Designing a nanobody against a putative redox protein from Synechococcus

An arginine on a helix was the most distinctive residue of the binding site, offering both a positive charge and a long aliphatic stem. It belonged to the target, a putative redox protein from an unclassified Synechococcus, of which the sequence here may be one domain. Every structure and every effect on binding described below came from computer prediction, and none was measured.

Target sequence: MIATALGTCVLTIMGIAAKRQGWELGEATAVVEKTMTSQAPRQIQNLKVVISLPRNITEAQRRVLKHVVNDCPVKRNLDPSITIDLVWS

Starting nanobody: QVQLVESGGGLVQAGGSLRLSCAASGFDFDVWRMEWYRQAPGKEREGVASIGSGGHGTRYADSVKGRFTISRDNAKNTVYLQMNSLKPEDTAVYYCNVLLDYGYYDKPKYWGQGTQVTVSA

The two are predicted to dock like this:
Amino acid sequence: MIATALGTCVLTIMGIAAKRQGWELGEATAVVEKTMTSQAPRQIQNLKVVISLPRNITEAQRRVLKHVVNDCPVKRNLDPSITIDLVWS
Amino acid sequence: QVQLVESGGGLVQAGGSLRLSCAASGFDFDVWRMEWYRQAPGKEREGVASIGSGGHGTRYADSVKGRFTISRDNAKNTVYLQMNSLKPEDTAVYYCNVLLDYGYYDKPKYWGQGTQVTVSA
């Protein structure tokens, strides 16, 4: 499913960035919430990705992760009519 | 603005030791992997050693393994290169380097001015 691919992409991109720099990313999560159109044709309207980082991640590291996640390949290949919200908790 | 300033180079006899320092400013030092490179006359600049932001994840060129040790002090914004059992082929200008990898379109790379290391036979 497209929502699962997006969540996996976000986690993978963050993992690559963390490994490159030597950060311990720990138990990060990316939970994707899908919203469908209410009227026909019924299709994906919004994907909300709730990203949780372990508390050991500093604000400076968090800023880097936010930039890096914007380059997710799955996000780039989605239909432009789909809105994507990245929520950092 | 990003500044990297190397020091500690000099002339030393083969078998000797030197400790290089790189003082960093103008960026969040403790976020980024730091690296040492060197360039001998007439040769391309080559990677020597690399250290992750927390002081782990060290990597070394095969030619320096067991002889050189990279370390860092994040409280002092400084990265070090301890060079032991030096050989004439280690003669080069040594540079510290950081790549601020913010993603696909924002990856500025910064170099220091370099410090000369000369190892006499």
């Amino acid at each position: 499913m497209i929502a699962t691919a997006l969540g996996t992409c976000v986690l993978t991109i963050m993992g690559i960035a963390a490994k490159r720099q030597g950060w311990e990313l720990g138990e990060a999560t990316a939970v994707v919430e899908k919203t469908m159109t209410s009227q026909a044709p019924r299709q994906i309207q919004n994907l909300k990705v709730v990203i949780s980082l372990p508390r050991n991640i500093t604000e400076a590291q968090r800023r880097v992760l936010k930039h890096v996640v914007n380059d997710c390949p799955v996000k780039r290949n989605l239909d432009p009519s789909i809105t994507i919200d990245l929520v950092w908790s | 603005q990003v500044q990297l300033v190397e020091s500690g180079g000099g002339l030393v006899q083969a078998g000797g030791s030197l400790r290089l320092s790189c003082a960093a400013s103008g960026f969040d030092f403790d976020v980024w992997r730091m690296e040492w490179y060197r360039q001998a006359p007439g040769k391309e600049r080559e990677g020597v050693a690399s250290i992750g932001s927390g002081g782990h994840g060290t990597r070394y060129a095969d030619s320096v393994k067991g002889r050189f040790t990279i370390s860092r002090d994040n409280a002092k914004n400084t990265v070090y290169l301890q060079m032991n059992s030096l050989k004439p082929e280690d003669t080069a200008v040594y540079y510290c380097n950081v790549l601020l990898d913010y993603g696909y379109y924002d990856k500025p790379k910064y170099w220091g001015q370099g410090t000369q290391v000369t190892v006499s036979a």

Residues are numbered sequentially along each chain, without an antibody numbering scheme. In the starting model, the binder's CDR1 lay against target R20, Q21, W23, A60, R63 and V64. CDR2 hydrogen-bonded to the backbone of target Q21, and CDR3 reached target R20, V64, H67 and D71. All mutations were in the binder, and each variant was built from and compared with the best design so far, called the template.

1. G54S/Y102F changed a CDR2 glycine that grazed target G22 and a CDR3 tyrosine that rested on target V64 and H67. Predicted binding was weaker, and the starting design remained the template. The variant could not be placed reliably on the target, so its contacts offered no explanation.

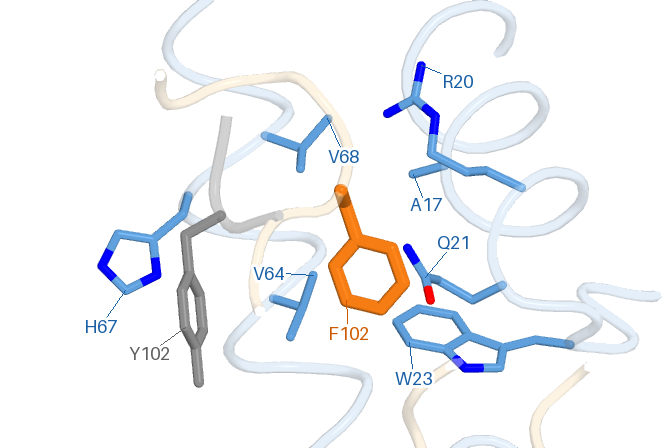
Y102F laid onto the template's pose near target V64 and H67, with the old side chain gray, the new one orange and target residues blue. Only one of the repeated predictions is pictured each time, with dashes for its possible hydrogen bonds; the text goes by what most predictions agree on, which may be fewer bonds.

2. L99V/D101W/Y102L altered CDR3, where L99 had no consistent contact, D101 formed a salt bridge with target R20, and Y102 lay on target V64 and H67. Predicted affinity rose sharply, and this variant became the template. W101 packed against target I16, A17, R20 and V68, while V99 only brushed R20 and Q21, and L102 brushed H67. Binder E35 took over the salt bridge to R20, although binder R33 came close to that like charge and lost its packing on Q21. The indole probably helped by covering a nonpolar patch, but this variant did not separate the three mutations.

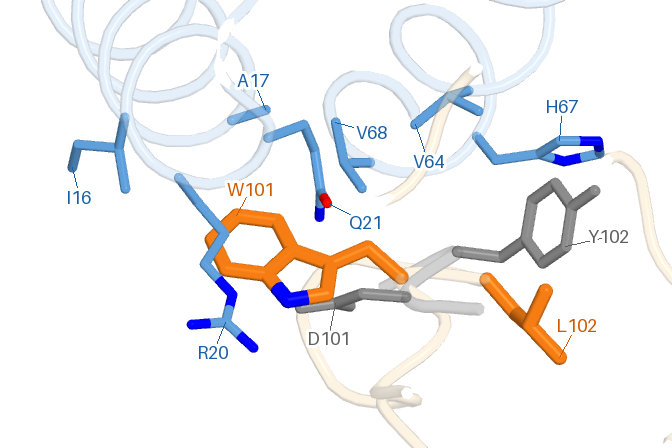
D101W and Y102L with target I16, A17, R20, H67 and V68.

3. D28Q/V31I changed CDR1, where D28 paired with target R63, and V31 touched target W23 and A60 and hydrogen-bonded to W23 through its backbone. The pair was predicted to be advantageous and was carried forward. Q28 traded the salt bridge for packing on A60, while I31 kept the valine's contacts and also reached target Q61. Binder Y104 regained a backbone hydrogen bond to target D71 and touched C72. The slightly longer side chains may have fitted this helical surface more closely.

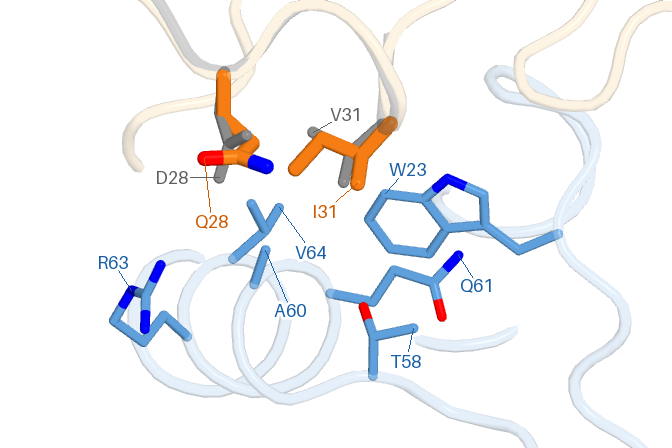
D28Q and V31I with target W23, A60, Q61 and R63.

4. S53T/V99E/Y104N involved S53, bonded backbone to backbone with target Q21; V99, lightly touching R20 and Q21; and Y104, spread over target I13, D71, C72 and P73. Predicted binding was much weaker, and the template was kept. T53 and N104 preserved the backbone hydrogen bonds, E99 formed a salt bridge with R20, and binder Y105 gained hydrogen bonds to D71. The ring packing at 104 was gone, however, and the added polar contacts apparently could not make up for it.

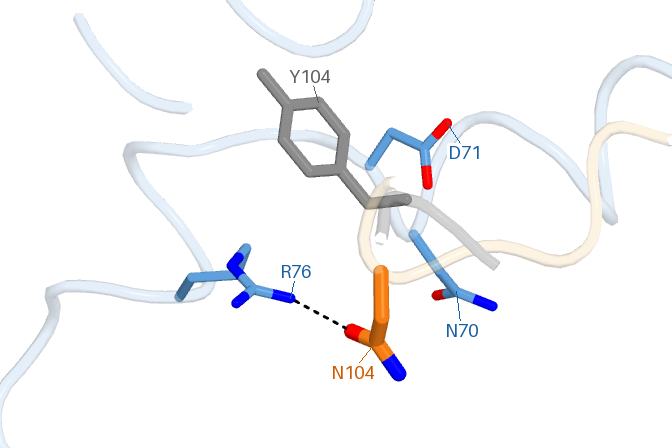
Y104N near target N70, D71 and R76, with the old binder laid onto the new pose.

5. Q28D/I31V/W101D restored three starting residues. Q28 had touched target A60, I31 had touched W23, A60 and Q61, and W101 had covered I16, A17, R20 and V68. Predicted affinity fell steeply. D28 recovered its salt bridge to target R63 and V31 kept most of the isoleucine's contacts, but D101 found no stable partner, and binder E35 lost its bridge to R20. Removal of the tryptophan was the likeliest main cause.

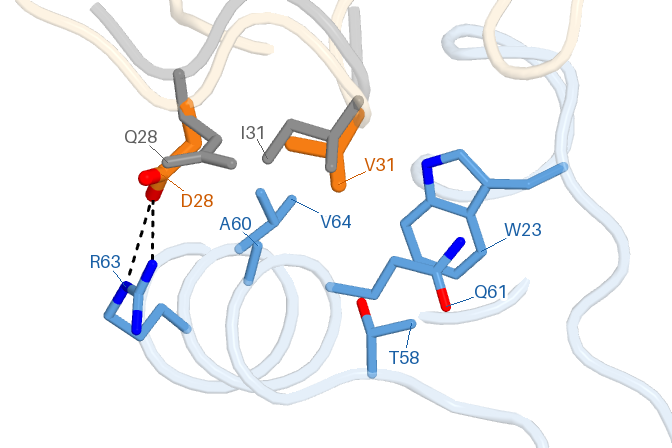
Q28D and I31V with target W23, A60, Q61 and R63.

6. W101S alone replaced the indole lying on target I16, A17, R20 and V68 with a small polar side chain. The mutation was predicted to be severely damaging. No dependable binding pose emerged, but the single change isolated the importance of W101. Serine was presumably too small to cover the patch.

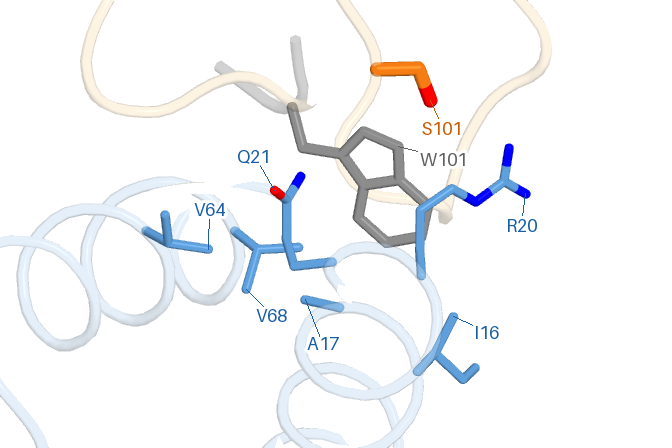
W101S with target I16, A17, R20 and V68.

7. Q28D/V99G/L102F changed Q28, which rested on target A60, and two CDR3 residues in glancing contact, V99 with target R20 and Q21 and L102 with H67. Predicted binding was far weaker, and the complex was too uncertain to interpret. Glycine may have loosened the loop carrying W101, though no one mutation could be blamed.

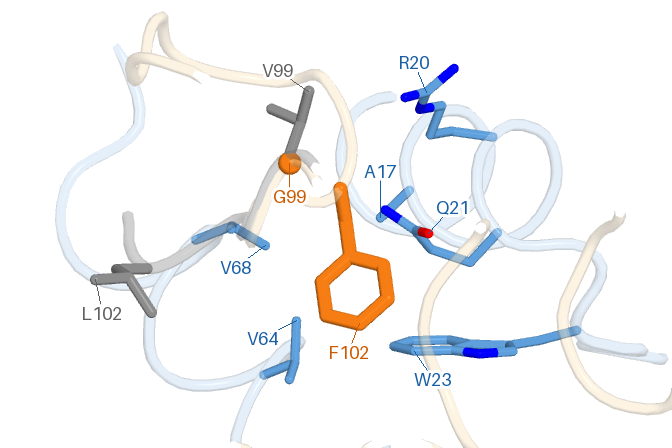
V99G and L102F laid onto the template's pose near target R20, Q21, V64 and V68.

8. S53R/Y104D placed charges at S53, backbone-bonded to target Q21, and at Y104, which covered target I13, D71, C72 and P73. There was a large fall in predicted affinity, and the model settled on no clear arrangement. Aspartate could have been repelled by D71, and arginine could have crowded the close backbone contact.

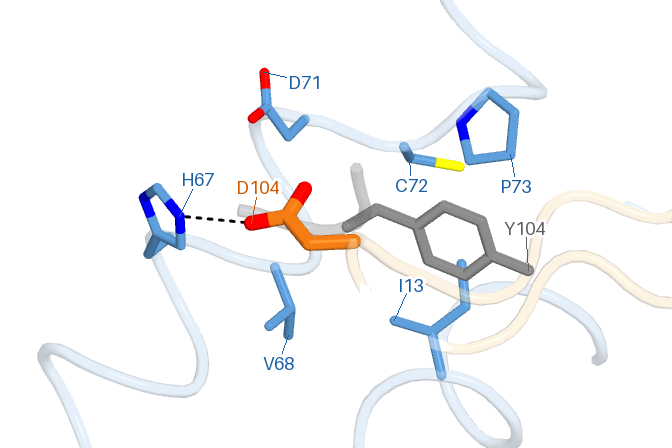
Y104D with target I13, D71, C72 and P73.

9. G52S added a small side chain to a CDR2 glycine that skimmed target Q21. Predicted binding was stronger, and the mutation joined the template. S52 itself made only light contact with target Q21 and G22, but its neighbour S53 gained a further hydrogen bond to the Q21 backbone. The benefit therefore seemed indirect, perhaps because replacing a flexible glycine held the loop in a suitable shape.

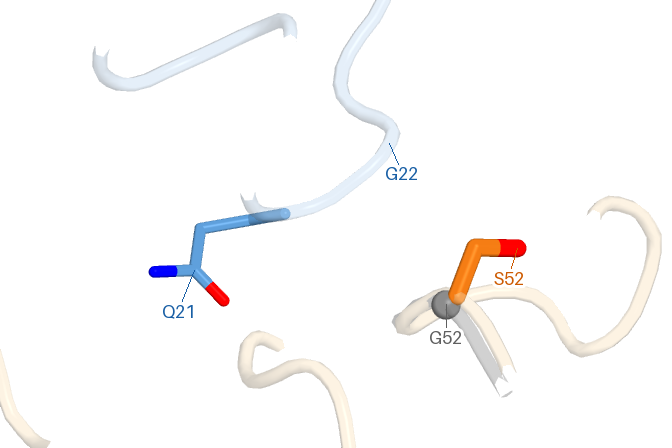
G52S with target Q21 and G22.

10. S52N/S53D replaced both serines, S52 beside target Q21 and G22 and S53 hydrogen-bonded to the Q21 backbone. The combination was predicted to be highly damaging and was dropped. Without a trustworthy pose the cause stayed open, although an aspartate side chain, unlike a serine hydroxyl, normally cannot donate a hydrogen bond to a backbone carbonyl.

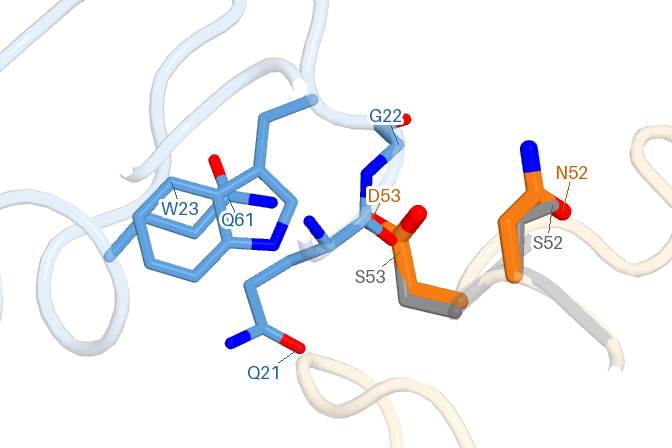
S52N and S53D laid onto the template's pose near target Q21, G22 and W23.

11. G103W put the largest side chain on a CDR3 glycine that grazed target H67, V68 and D71. Predicted affinity fell greatly, and the binder could not be docked with confidence. There may have been no room for a ring so near the target, or the loop may have needed backbone angles that favor glycine.

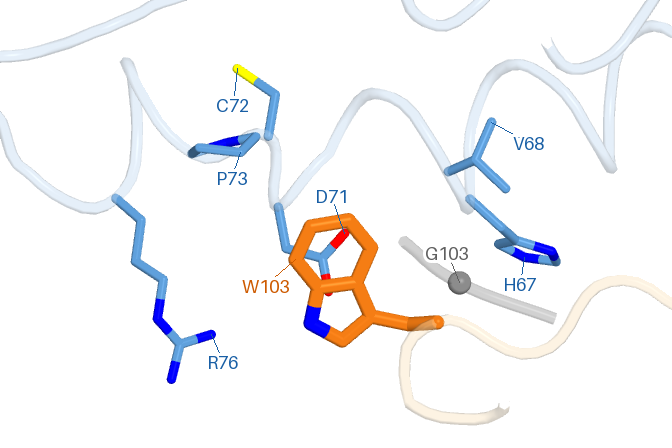
G103W laid onto the template's pose near target H67, V68 and D71.

12. I31V/S52T/Y104H touched all three loops: I31 on target W23, A60 and Q61, S52 beside Q21 and G22, and Y104 on I13, D71 and P73. Predicted binding was weaker, so the template stood. V31 no longer reached Q61, T52 packed against G22, and H104 kept the tyrosine's partners. The smaller side chains at 31 and 104 may have buried less surface.

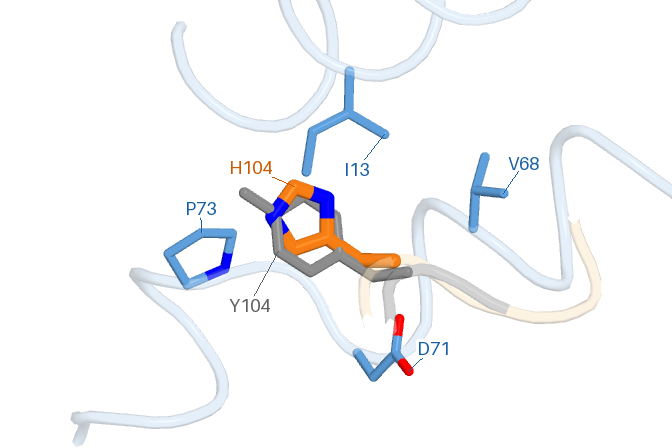
Y104H with target I13, V68, D71 and P73.

13. Q28R/W101Y/Y104N replaced Q28 on target A60, W101 on I16, A17, R20 and V68, and Y104 on I13, D71 and P73. The set was predicted to be very damaging. R28 still lay on A60, but Y101 retained only V68 and N104 merely brushed D71. Binder Y105 gained a hydrogen bond to target R76, which seemed too little to offset the lost aromatic packing.

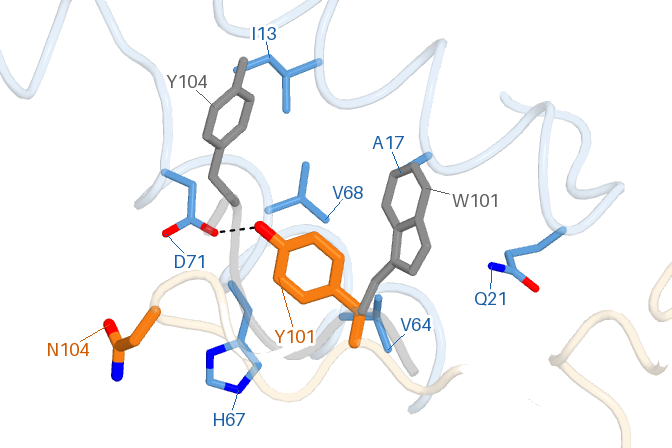
W101Y and Y104N with target I13, A17, V68 and D71.

14. Q28W/Y105D changed Q28, next to target A60, and CDR3 residue Y105, which leaned on target R76. Predicted affinity fell markedly, and no reliable pose was available to show why. An aspartate near an arginine might look attractive, but any such gain was apparently outweighed by the loss of the ring, the bulk at 28, or both.

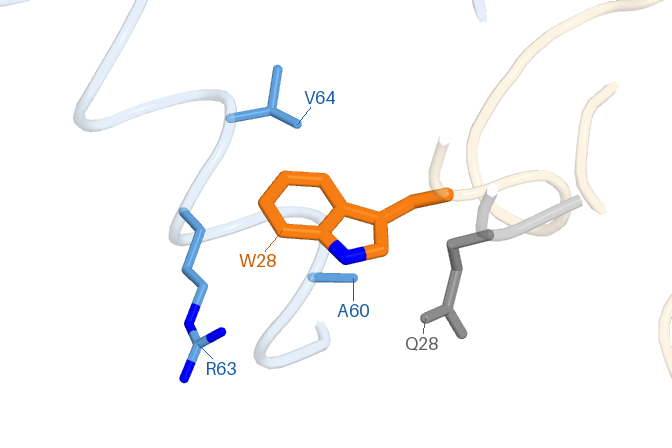
Q28W with target A60, R63 and V64.

15. I31V/G103D/Y105F altered I31 on target W23, A60 and Q61, G103 near H67, V68 and D71, and Y105 on R76. The variant had much weaker predicted binding. V31 kept the same partners, D103 brushed H67 and V68, and F105 spread over target D71, C72, P73 and R76. Binder Y104, however, lost its hold on D71 and bonded to the V68 backbone instead. An acid so near D71 may have shifted the loop.

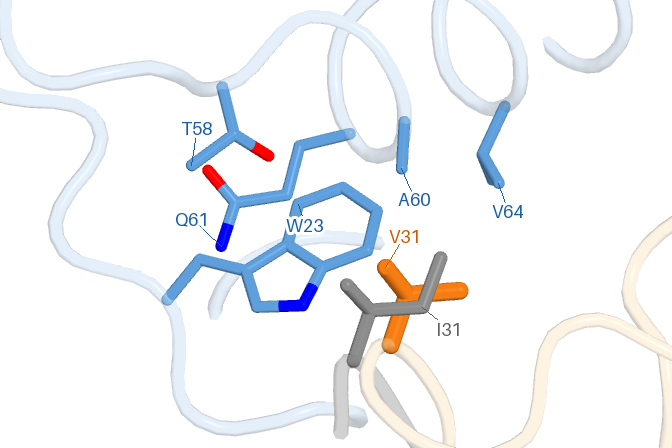
I31V with target W23, A60 and Q61.

16. Y104T/Y105P removed adjacent tyrosines, the first lying on target I13, D71 and P73 and the second on R76. Predicted affinity fell a long way, and the binding geometry was unresolved. The missing rings and the backbone restriction imposed by proline were both plausible causes.

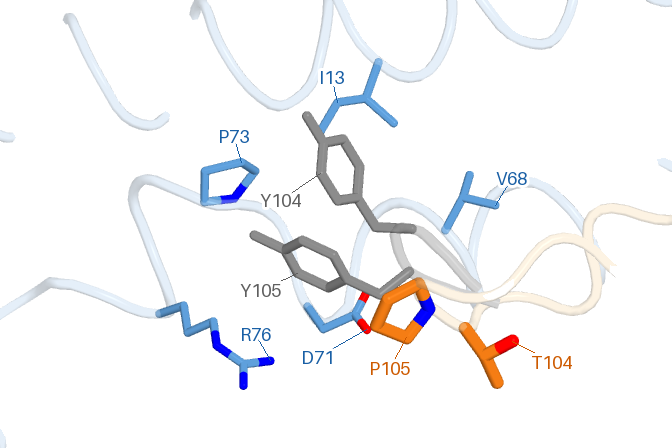
Y104T and Y105P laid onto the template's pose near target I13, D71, P73 and R76.

17. W101D alone returned the starting aspartate to the position covering target I16, A17, R20 and V68. It was predicted to be strongly damaging. D101 only skimmed target A17, Q21, V64 and V68 and did not recover its original salt bridge to R20. As with serine, the result suggested that this patch needed a large nonpolar surface.

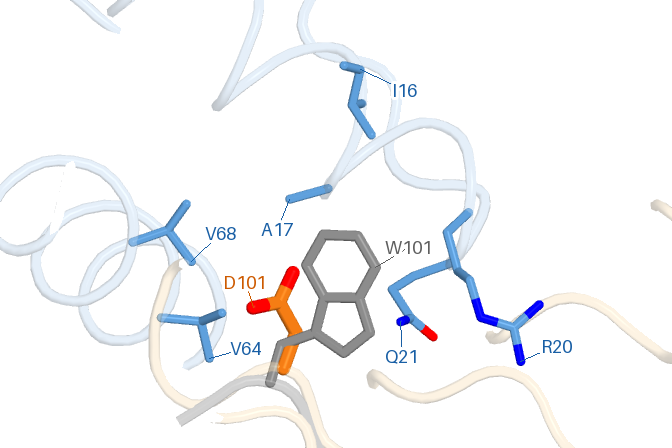
W101D with target I16, A17, R20 and V68.

18. S52T added a methyl group to the serine in light contact with target Q21 and G22. The mutation was predicted to be tolerated, with essentially no change, and the template kept its serine. T52 packed more fully against both residues without evident benefit. This suggested that the loss in variant 12 involved I31V, Y104H or both.

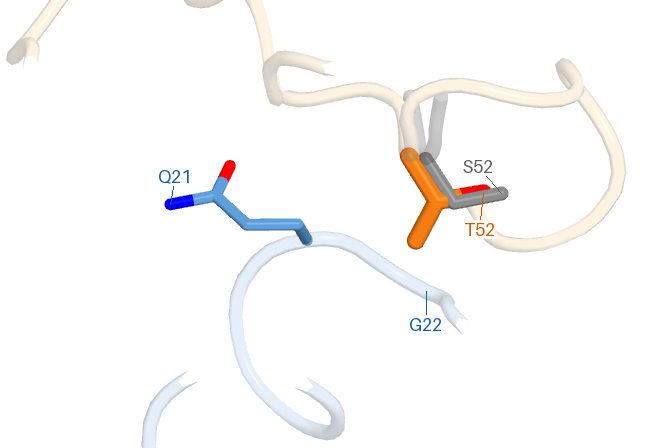
S52T with target Q21 and G22.

19. V99Y/W101H enlarged V99, which brushed target R20 and Q21, and shrank the ring lying on I16, A17, R20 and V68. Predicted binding was far weaker. Both new residues only grazed Q21. Binder L102 moved onto target A17, W23 and V64, while Y104 lost its hydrogen bond to D71 and Y105 left R76. CDR3 appeared to have rearranged, possibly because histidine could not fill the tryptophan's place.

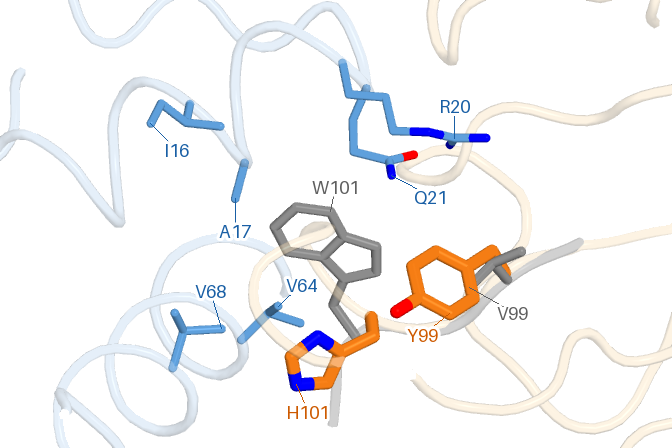
V99Y and W101H with target I16, A17, R20, Q21 and V68.

The best design overall was variant 9, which carried D28Q/V31I/G52S/L99V/D101W/Y102L. Its interface was modelled with confidence, and its predicted binding was far stronger than that of the starting nanobody.

Final sequence: QVQLVESGGGLVQAGGSLRLSCAASGFQFDIWRMEWYRQAPGKEREGVASISSGGHGTRYADSVKGRFTISRDNAKNTVYLQMNSLKPEDTAVYYCNVVLWLGYYDKPKYWGQGTQVTVSA

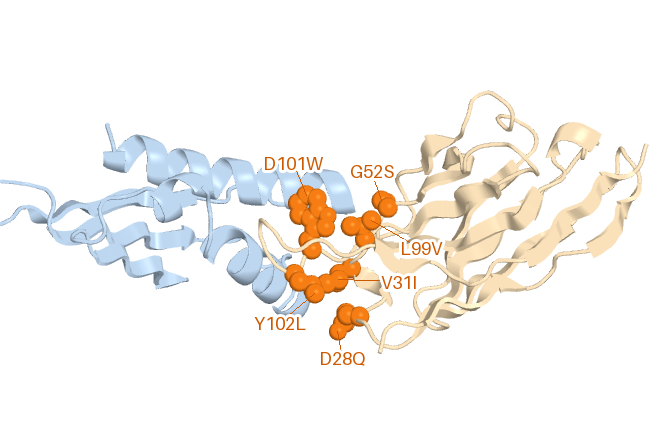
The whole final complex, with the target pale blue, the binder pale orange and side chains that differ from the start as orange spheres.

The predictions most clearly favored tryptophan at binder position 101, covering target I16, A17, R20 and V68, with binder E35 supplying the countercharge to R20. Serine and aspartate were each poor substitutes, and tyrosine and histidine fared badly in combination with other mutations. Further along CDR3, the favored arrangement was glycine at 103, tyrosine at 104 against target I13, D71 and P73, and tyrosine at 105 against R76, although neither tyrosine was ever changed alone. Valine at 99 and leucine at 102 made little contact, and their separate worth was not established.

In CDR1, the predictions favored glutamine at 28 together with isoleucine at 31, facing target W23, A60 and Q61. Binder W32, on target Q21 and V64, and R33, hydrogen-bonded to R20 and Q21, also formed part of the interface but were never varied. CDR2 did best with serine or threonine at 52 and with serine at 53 bonded to the Q21 backbone. The changes to avoid, by these predictions, were shrinking 101, adding bulk at 103 and, on the less direct evidence of combined mutations, placing charges at 53 or 103 to 105 or trading aromatic packing for polar contacts.